# Designing a minibinder against the TipAS antibiotic-recognition domain

The target is a TipAS antibiotic-recognition domain-containing protein from Eubacteriales.

Target sequence: MQAAHLEKRAERYLKLSRLAKETLSNLEGGNQMDKKDLFEGFDYEKMMEEQKQYEAEVKERWGNTEAYKESMTKTSKYTREDWERINEIQMKNLKDLCDLYRAKVSHDDPRVQEVVDSSRKFISDNFYECSLEALSGLGRMYVADNRFAAYYEKFAPGLASYYNNAIQYYCINKATP

Starting binder: MSDSDDDDRYIRLQFVSRIYNLFMAPLSDLFKQLEKSDDEEEREEIKEEIRIAKELMLDFLESVF

Predicted starting complex, target first:
Amino acid sequence: MQAAHLEKRAERYLKLSRLAKETLSNLEGGNQMDKKDLFEGFDYEKMMEEQKQYEAEVKERWGNTEAYKESMTKTSKYTREDWERINEIQMKNLKDLCDLYRAKVSHDDPRVQEVVDSSRKFISDNFYECSLEALSGLGRMYVADNRFAAYYEKFAPGLASYYNNAIQYYCINKATP
Amino acid sequence: MSDSDDDDRYIRLQFVSRIYNLFMAPLSDLFKQLEKSDDEEEREEIKEEIRIAKELMLDFLESVF
Repeated sequence: MQAAHLEKRAERYLKLSRLAKETLSNLEGGNQMDKKDLFEGFDYEKMMEEQKQYEAEVKERWGNTEAYKESMTKTSKYTREDWERINEIQMKNLKDLCDLYRAKVSHDDPRVQEVVDSSRKFISDNFYECSLEALSGLGRMYVADNRFAAYYEKFAPGLASYYNNAIQYYCINKATP
Repeated sequence: MSDSDDDDRYIRLQFVSRIYNLFMAPLSDLFKQLEKSDDEEEREEIKEEIRIAKELMLDFLESVF
């Protein structure tokens, strides 16, 4: 039991590490990340097969939360065109953040803060109202666990920490009257 | 072909939808609850819910990658 559990955990780490290393290799060449590389190894059939199990557990545990209900309601109405627009906004916010980071612009600079504001509005407009408390927590989550950080590290080493710093500064300043 | 590229794009958007609906939304609400809580026992319960939600998200990510 315990040995099999540890082995599964180790396999999880190796999978995520390989994906992060492949992404970093592409970024180290100075090339912009190709959207296809973000989904290398992605198993769409597995996602669709297991979706009902994940959905049932999430609904059982957190289905009464306002964020879950709002997000499910909004996304159930989206057409392919809506999803394409949403993806374009998400990729633009990420690109703008990465460009500012690579240009060594400080996380408290108004240009970076505008990208954070745009990212918060992106969540609120398209999924669920993203409070300052929620945004702050998400930013901390991205750096607290390397498995979450790996997404942002695909674009540039240190991007997750930079984004979290920008988020925390944003949340402090927006909370001040 | 154009259809193959469209299918890949649609698959990516379906993934993003699950990430926000199933994982980011509950986590965001839990983070908000934690910031509003002053009671230590309540805070520890919320932290455990956050741990469960994070591990569920990571299980999902590993299962599809």

All structures and binding outcomes here are computed predictions, judged by how a model scores the interface, and none is measured.

## The second helix and the interface edges

What does R9N + E35F + L58D do to the starting design, the first parent? By the score, it changes little, and the parent stays. On the second helix, Asp58 trades leucine's packing against target Arg147 and Phe148 for salt bridges to target Arg12 and Arg147. The two first-helix replacements give up bridges to target Glu84 and Arg140, so gains and losses may cancel.

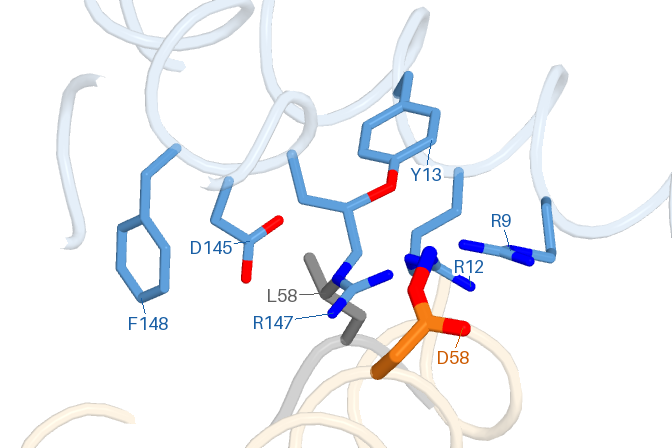
L58D near target Arg12, Arg147 and Phe148, with the old side chain gray, the new one orange and target residues blue. Here and below, any dashes link polar atoms that lie close in one sampled model; the description keeps to bonds found in a majority of the models.

How does D6S + I52E + S63R + V64N fare? It is inferior by the score. Binder Val64 rests against target Phe42 and Met47 and forms a backbone hydrogen bond with Asp43; asparagine exchanges all this for a hydrogen bond to target Glu50. The lost nonpolar contact may outweigh a new salt bridge from binder Glu52 to target Arg61.

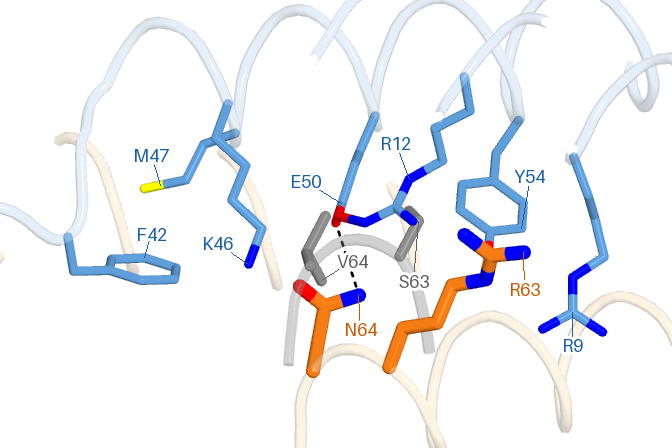
V64N and S63R near target Phe42, Met47, Glu50 and Tyr54.

## Along the first helix

What follows from R12K + A25P + L30Y? This variant scores as inferior. Pro25 touches target Tyr68 and Ser71 as well as alanine's partners, Ala67 and Tyr128, while Tyr30 stays against target Trp62. These contacts do not explain the decline, but proline lacks a backbone amide hydrogen and may strain the helix.

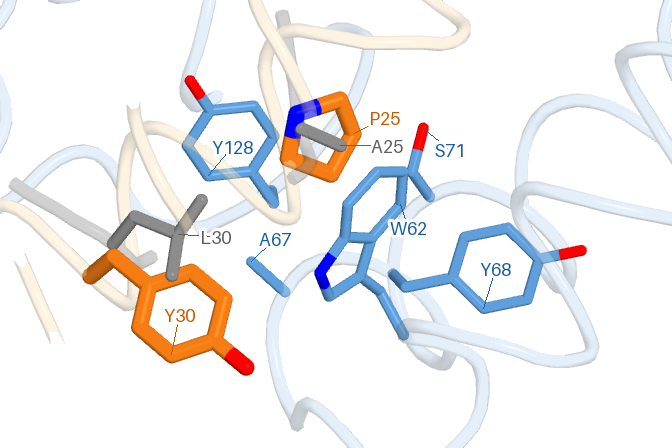
A25P and L30Y near target Trp62, Ala67, Tyr68 and Tyr128.

Where does D8K + Y10F + I11E stand? It is superior by the score and becomes the parent. Phe10 settles against target Arg80, which tyrosine only grazed. Glu11 keeps isoleucine's contact with target Tyr44 but loses Phe42, and Lys8 has no steady partner. Closer packing may help, as may a positive charge in the binder's acidic opening stretch, but no replacement is tested alone.

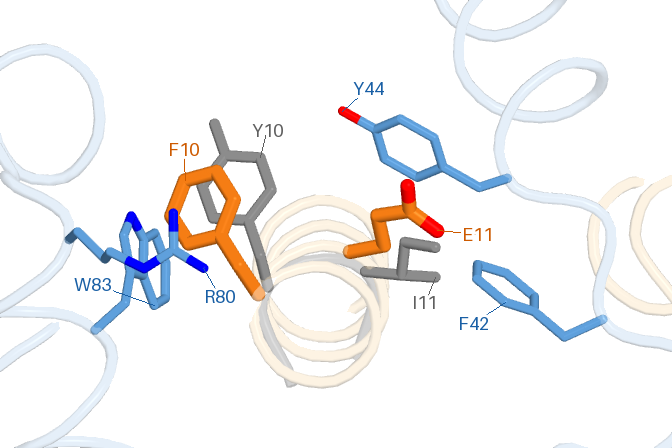
I11E and Y10F near target Phe42, Tyr44, Arg80 and Trp83.

How does L13K + N21M + F23Y + V64A compare with this parent? The score rates it inferior, and the pose shifts. Met21 exchanges asparagine's hydrogen bonds to target Ser71 and Thr75 for contact with Ile123 and Phe127. Lys13 loses target Trp83 and Glu84, and the short Ala64 holds nothing steadily. Tyr23 reaches target Val58 and Trp62, apparently without compensating.

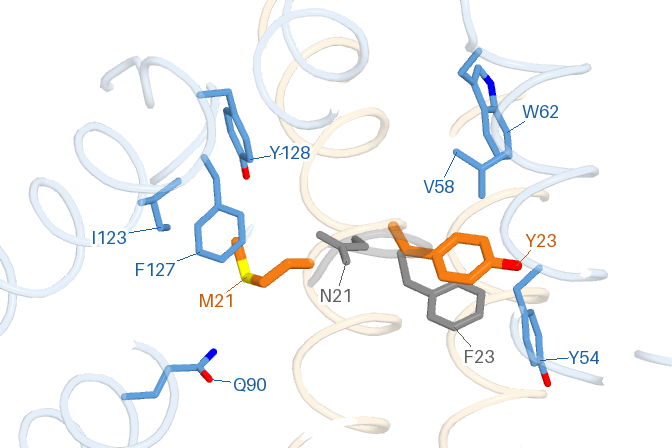
N21M and F23Y near target Tyr54, Trp62, Ile123 and Phe127, with the old binder laid onto the new pose.

## Around the target's aromatic side chains

What happens with E11N + F23I + L58E + F60Y? The result is far inferior by the score. In a shifted pose, Asn11 loses target Tyr44, and Tyr60 gives up target Met47 while hydrogen bonding to Gln51. Glu58 pairs with target Arg147 but also approaches the negative Asp145. Aspartate at binder position 58 was tolerated earlier, so glutamate's longer reach may bring repulsion, or the other replacements may be responsible.

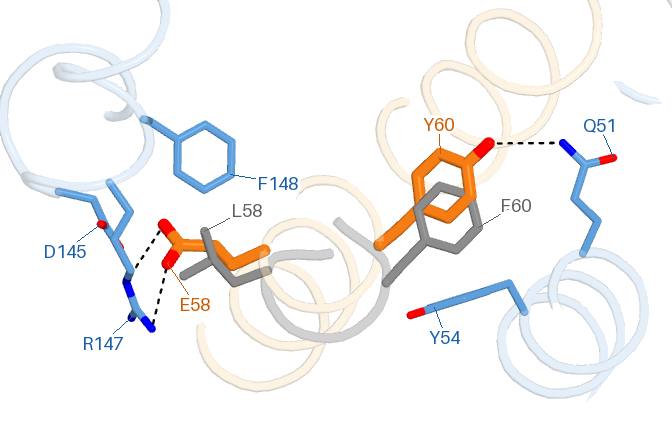
L58E and F60Y near target Gln51, Tyr54, Asp145 and Arg147, with the old binder laid onto the new pose.

And F15V + F23A + K54I? It too is far inferior by the score, and no reliable pose emerges. In the parent, Phe15 lies against target Phe39, Phe42 and Met47, and Lys54 against target Met141 and Phe148. Shrinking two phenylalanines at once plausibly removes too much packing surface.

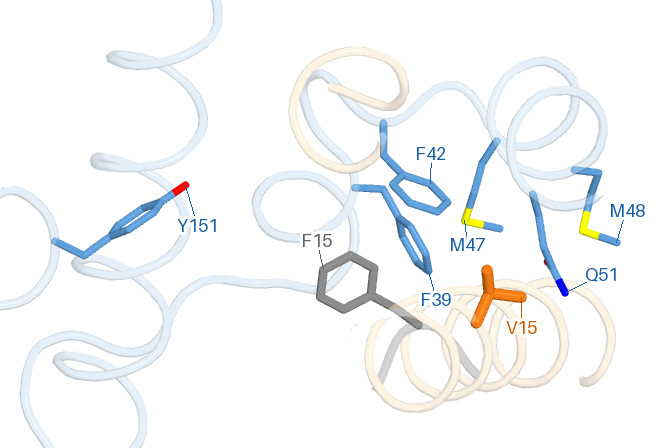
F15V near target Phe39, Phe42 and Met47.

What comes of D6E + A25R + L27Y + F65Y? By the score it is far inferior, and the binder cannot be placed with confidence. Arginine may crowd the spot where the small Ala25 meets target Ala67 and Tyr128. Tyr65 also adds a hydroxyl where phenylalanine met target Phe39 and Phe42. Without a pose, both explanations are tentative.

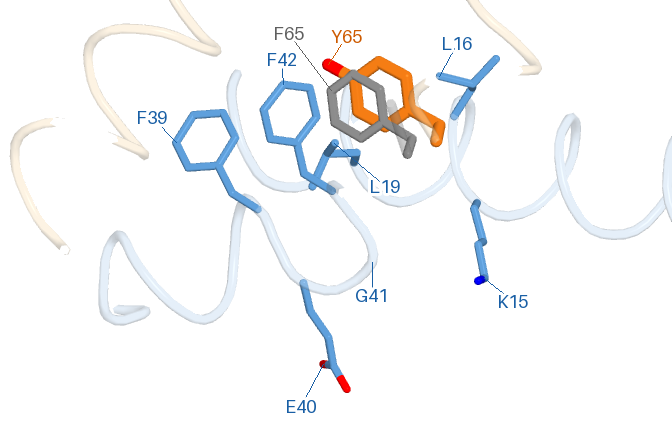
F65Y near target Leu16, Leu19, Phe39 and Phe42.

How does F15Q + N21H + P26A + D29S perform? It scores as superior, and all four replacements pass into the new parent. The pose shifts: Gln15 meets target Met48 and Gln51 in place of phenylalanine's nonpolar cluster, and His21 lies against target Phe127 instead of Ser71 and Thr75. Ala26 and Ser29 retain target Trp62 and Thr65, respectively. Removing proline may relax the helix, and histidine's ring may suit its aromatic neighbour, but the effects cannot be separated.

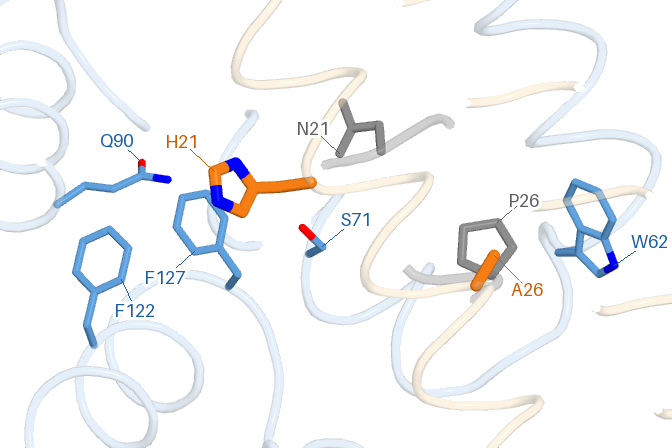
N21H and P26A near target Trp62, Ser71 and Phe127, with the old binder laid onto the new pose.

## The middle of the interface and its flanks

What is the effect of L22N + A53K + D59H + S63E? The variant is far inferior by the score, with no dependable pose. The parent's Leu22 fits among target Glu55, Tyr68 and Met72, while Ala53 sits against target Trp62. A short polar residue and a long charged one probably suit these sites poorly. The other two replacements both alter partners of target Tyr54.

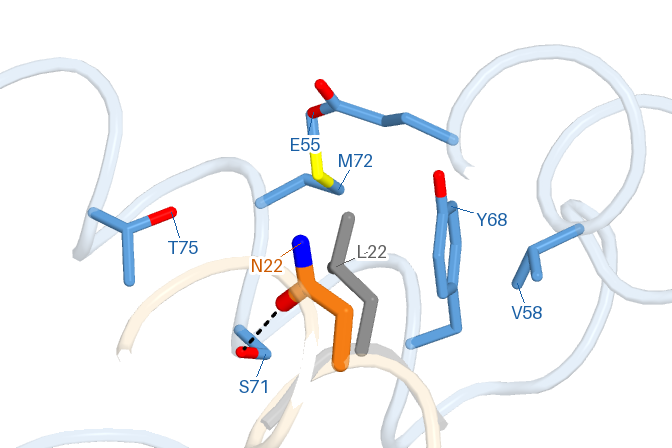
L22N near target Glu55, Tyr68 and Met72.

Where does K8T + E11L + H21G + E49K land? It scores as far inferior. Leu11 loses the hydrogen bond to target Tyr44, and Lys49 the one to target Trp62; neither side chain can accept a bond as glutamate does. Gly21 has no side chain to offer target Phe127 and may also loosen the helix.

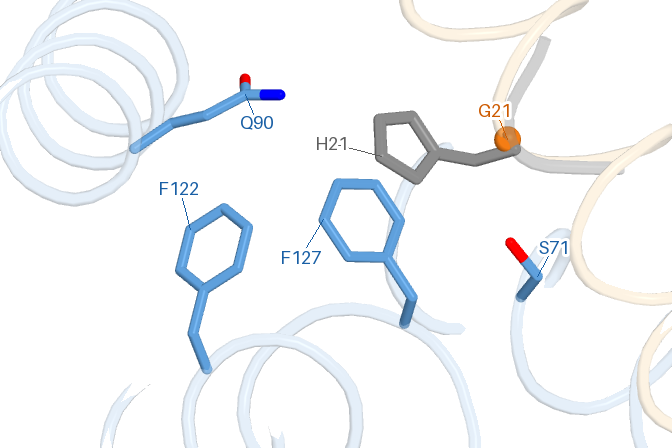
H21G near target Ser71, Gln90, Phe122 and Phe127.

What about K8L + Q14S + M24L + S63R? It is level with the parent by the score and is not kept. Leu8 and Ser14 preserve contact with target Tyr44 and Trp83, and Leu24 keeps its backbone bond to target Tyr128 while losing Leu138. Arg63 adds a salt bridge to target Glu50 and a hydrogen bond to Tyr54, perhaps offsetting the lost packing.

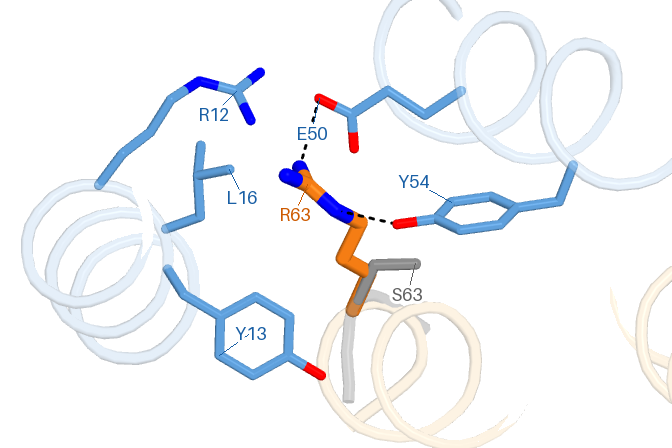
S63R near target Glu50 and Tyr54, with the old binder laid onto the new pose.

How does F10L + L22K + L27Q + D59T compare? The score is about equal, so the parent stays. Lys22 keeps leucine's partners, target Glu55, Tyr68 and Met72, and adds a salt bridge to that glutamate; its long carbon chain probably stands in for leucine. Gln27 still touches target Met141. Against this, Leu10 loses target Arg80, and Thr59 no longer hydrogen bonds to target Tyr54.

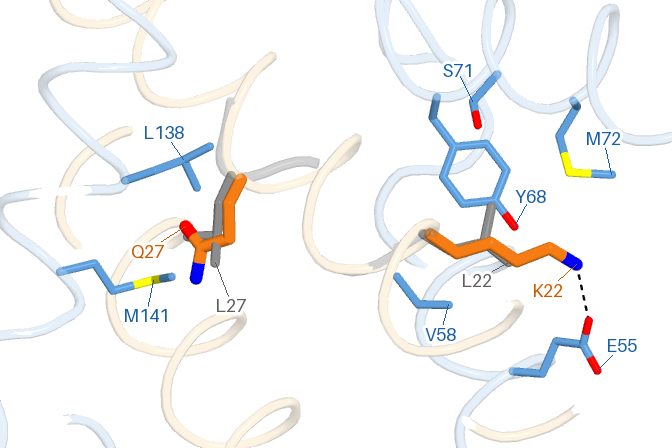
L22K and L27Q near target Glu55, Tyr68, Met72 and Met141.

What does L22T + L27V + S28F bring? This variant is far inferior by the score. Of leucine's partners, the shorter Thr22 retains only target Tyr68. Phe28 touches more surface but cannot make serine's hydrogen bond to target Tyr128, and binder Met24 loses its hold on the same tyrosine. Threonine and valine, which branch close to the backbone, may also weaken the helix.

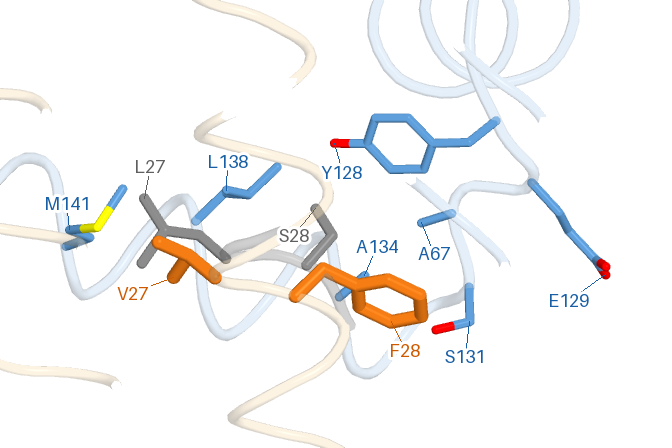
S28F and L27V near target Tyr128, Ser131, Ala134 and Met141.

## Across both helices

How does R12F + Q15S + K54V + L56N turn out? It is inferior by the score. Phe12 spreads over target Phe42, Met47, Met48 and Gln51, but Asn56 trades leucine's packing against target Tyr54 and Trp62 for a hydrogen bond to Glu57. Binder Ser28 also loses its bond to target Tyr128. These losses may outweigh the added contact.

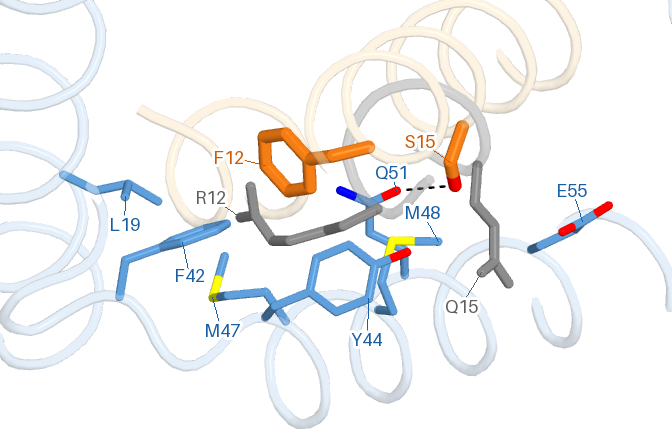
R12F and Q15S near target Phe42, Met47, Met48 and Gln51.

What results from V16I + R18K + K54E + L58M? By the score it is comparable to the parent, which remains. Lys18 preserves arginine's salt bridge to target Glu55, Met58 keeps target Arg147 and Phe148, and Ile16 only brushes target Gln51. Glu54 loses target Phe148, suggesting that this particular contact is dispensable.

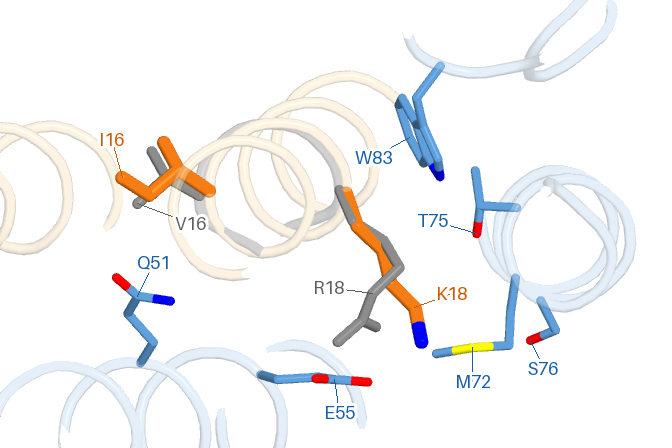
R18K and V16I near target Gln51, Glu55, Met72 and Trp83.

## The whole interface

The best design carries D8K + Y10F + I11E + F15Q + N21H + P26A + D29S. It is superior to the start by the score, and its interface is confidently predicted.

Final binder: MSDSDDDKRFERLQQVSRIYHLFMAALSSLFKQLEKSDDEEEREEIKEEIRIAKELMLDFLESVF

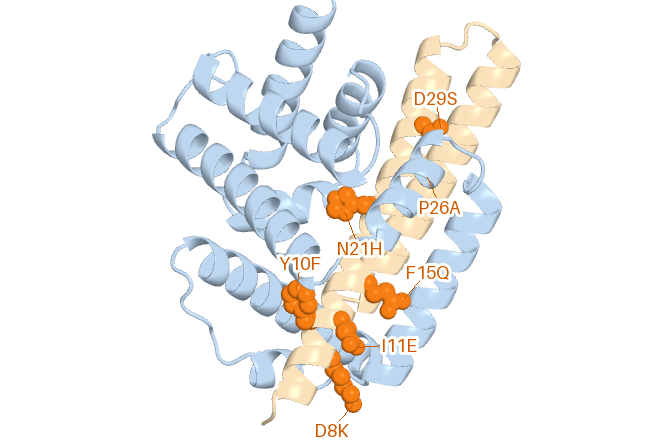
The final complex, with the target pale blue, the binder pale orange and side chains that differ from the start as orange spheres.

Because replacements come in groups, preferences at single positions are inferences. The predictions favor a first helix without proline or glycine in its middle. There they favor histidine at binder position 21 beside target Phe127, leucine or lysine at 22 to reach target Tyr68 and Met72, and a small alanine at 25. Hydrogen bonds to target Tyr128, from binder Ser28 and the backbone of position 24, appear worth preserving, as does a positive side chain at 18 facing target Glu55.

Around target Trp62, the predictions favor a hydrogen bond acceptor at binder position 49, alanine at 26 and 53, and leucine at 56. Elsewhere they favor keeping binder Glu11 beside target Tyr44, Gln15 and Val64 beside target Gln51, and Phe23 beside target Val58. They disfavor bulk at binder positions 25, 28 and 53, and short polar residues at 22 and 56. Extra salt bridges or aromatic contacts bring no predicted gain in binding in the variants that sacrifice these central contacts.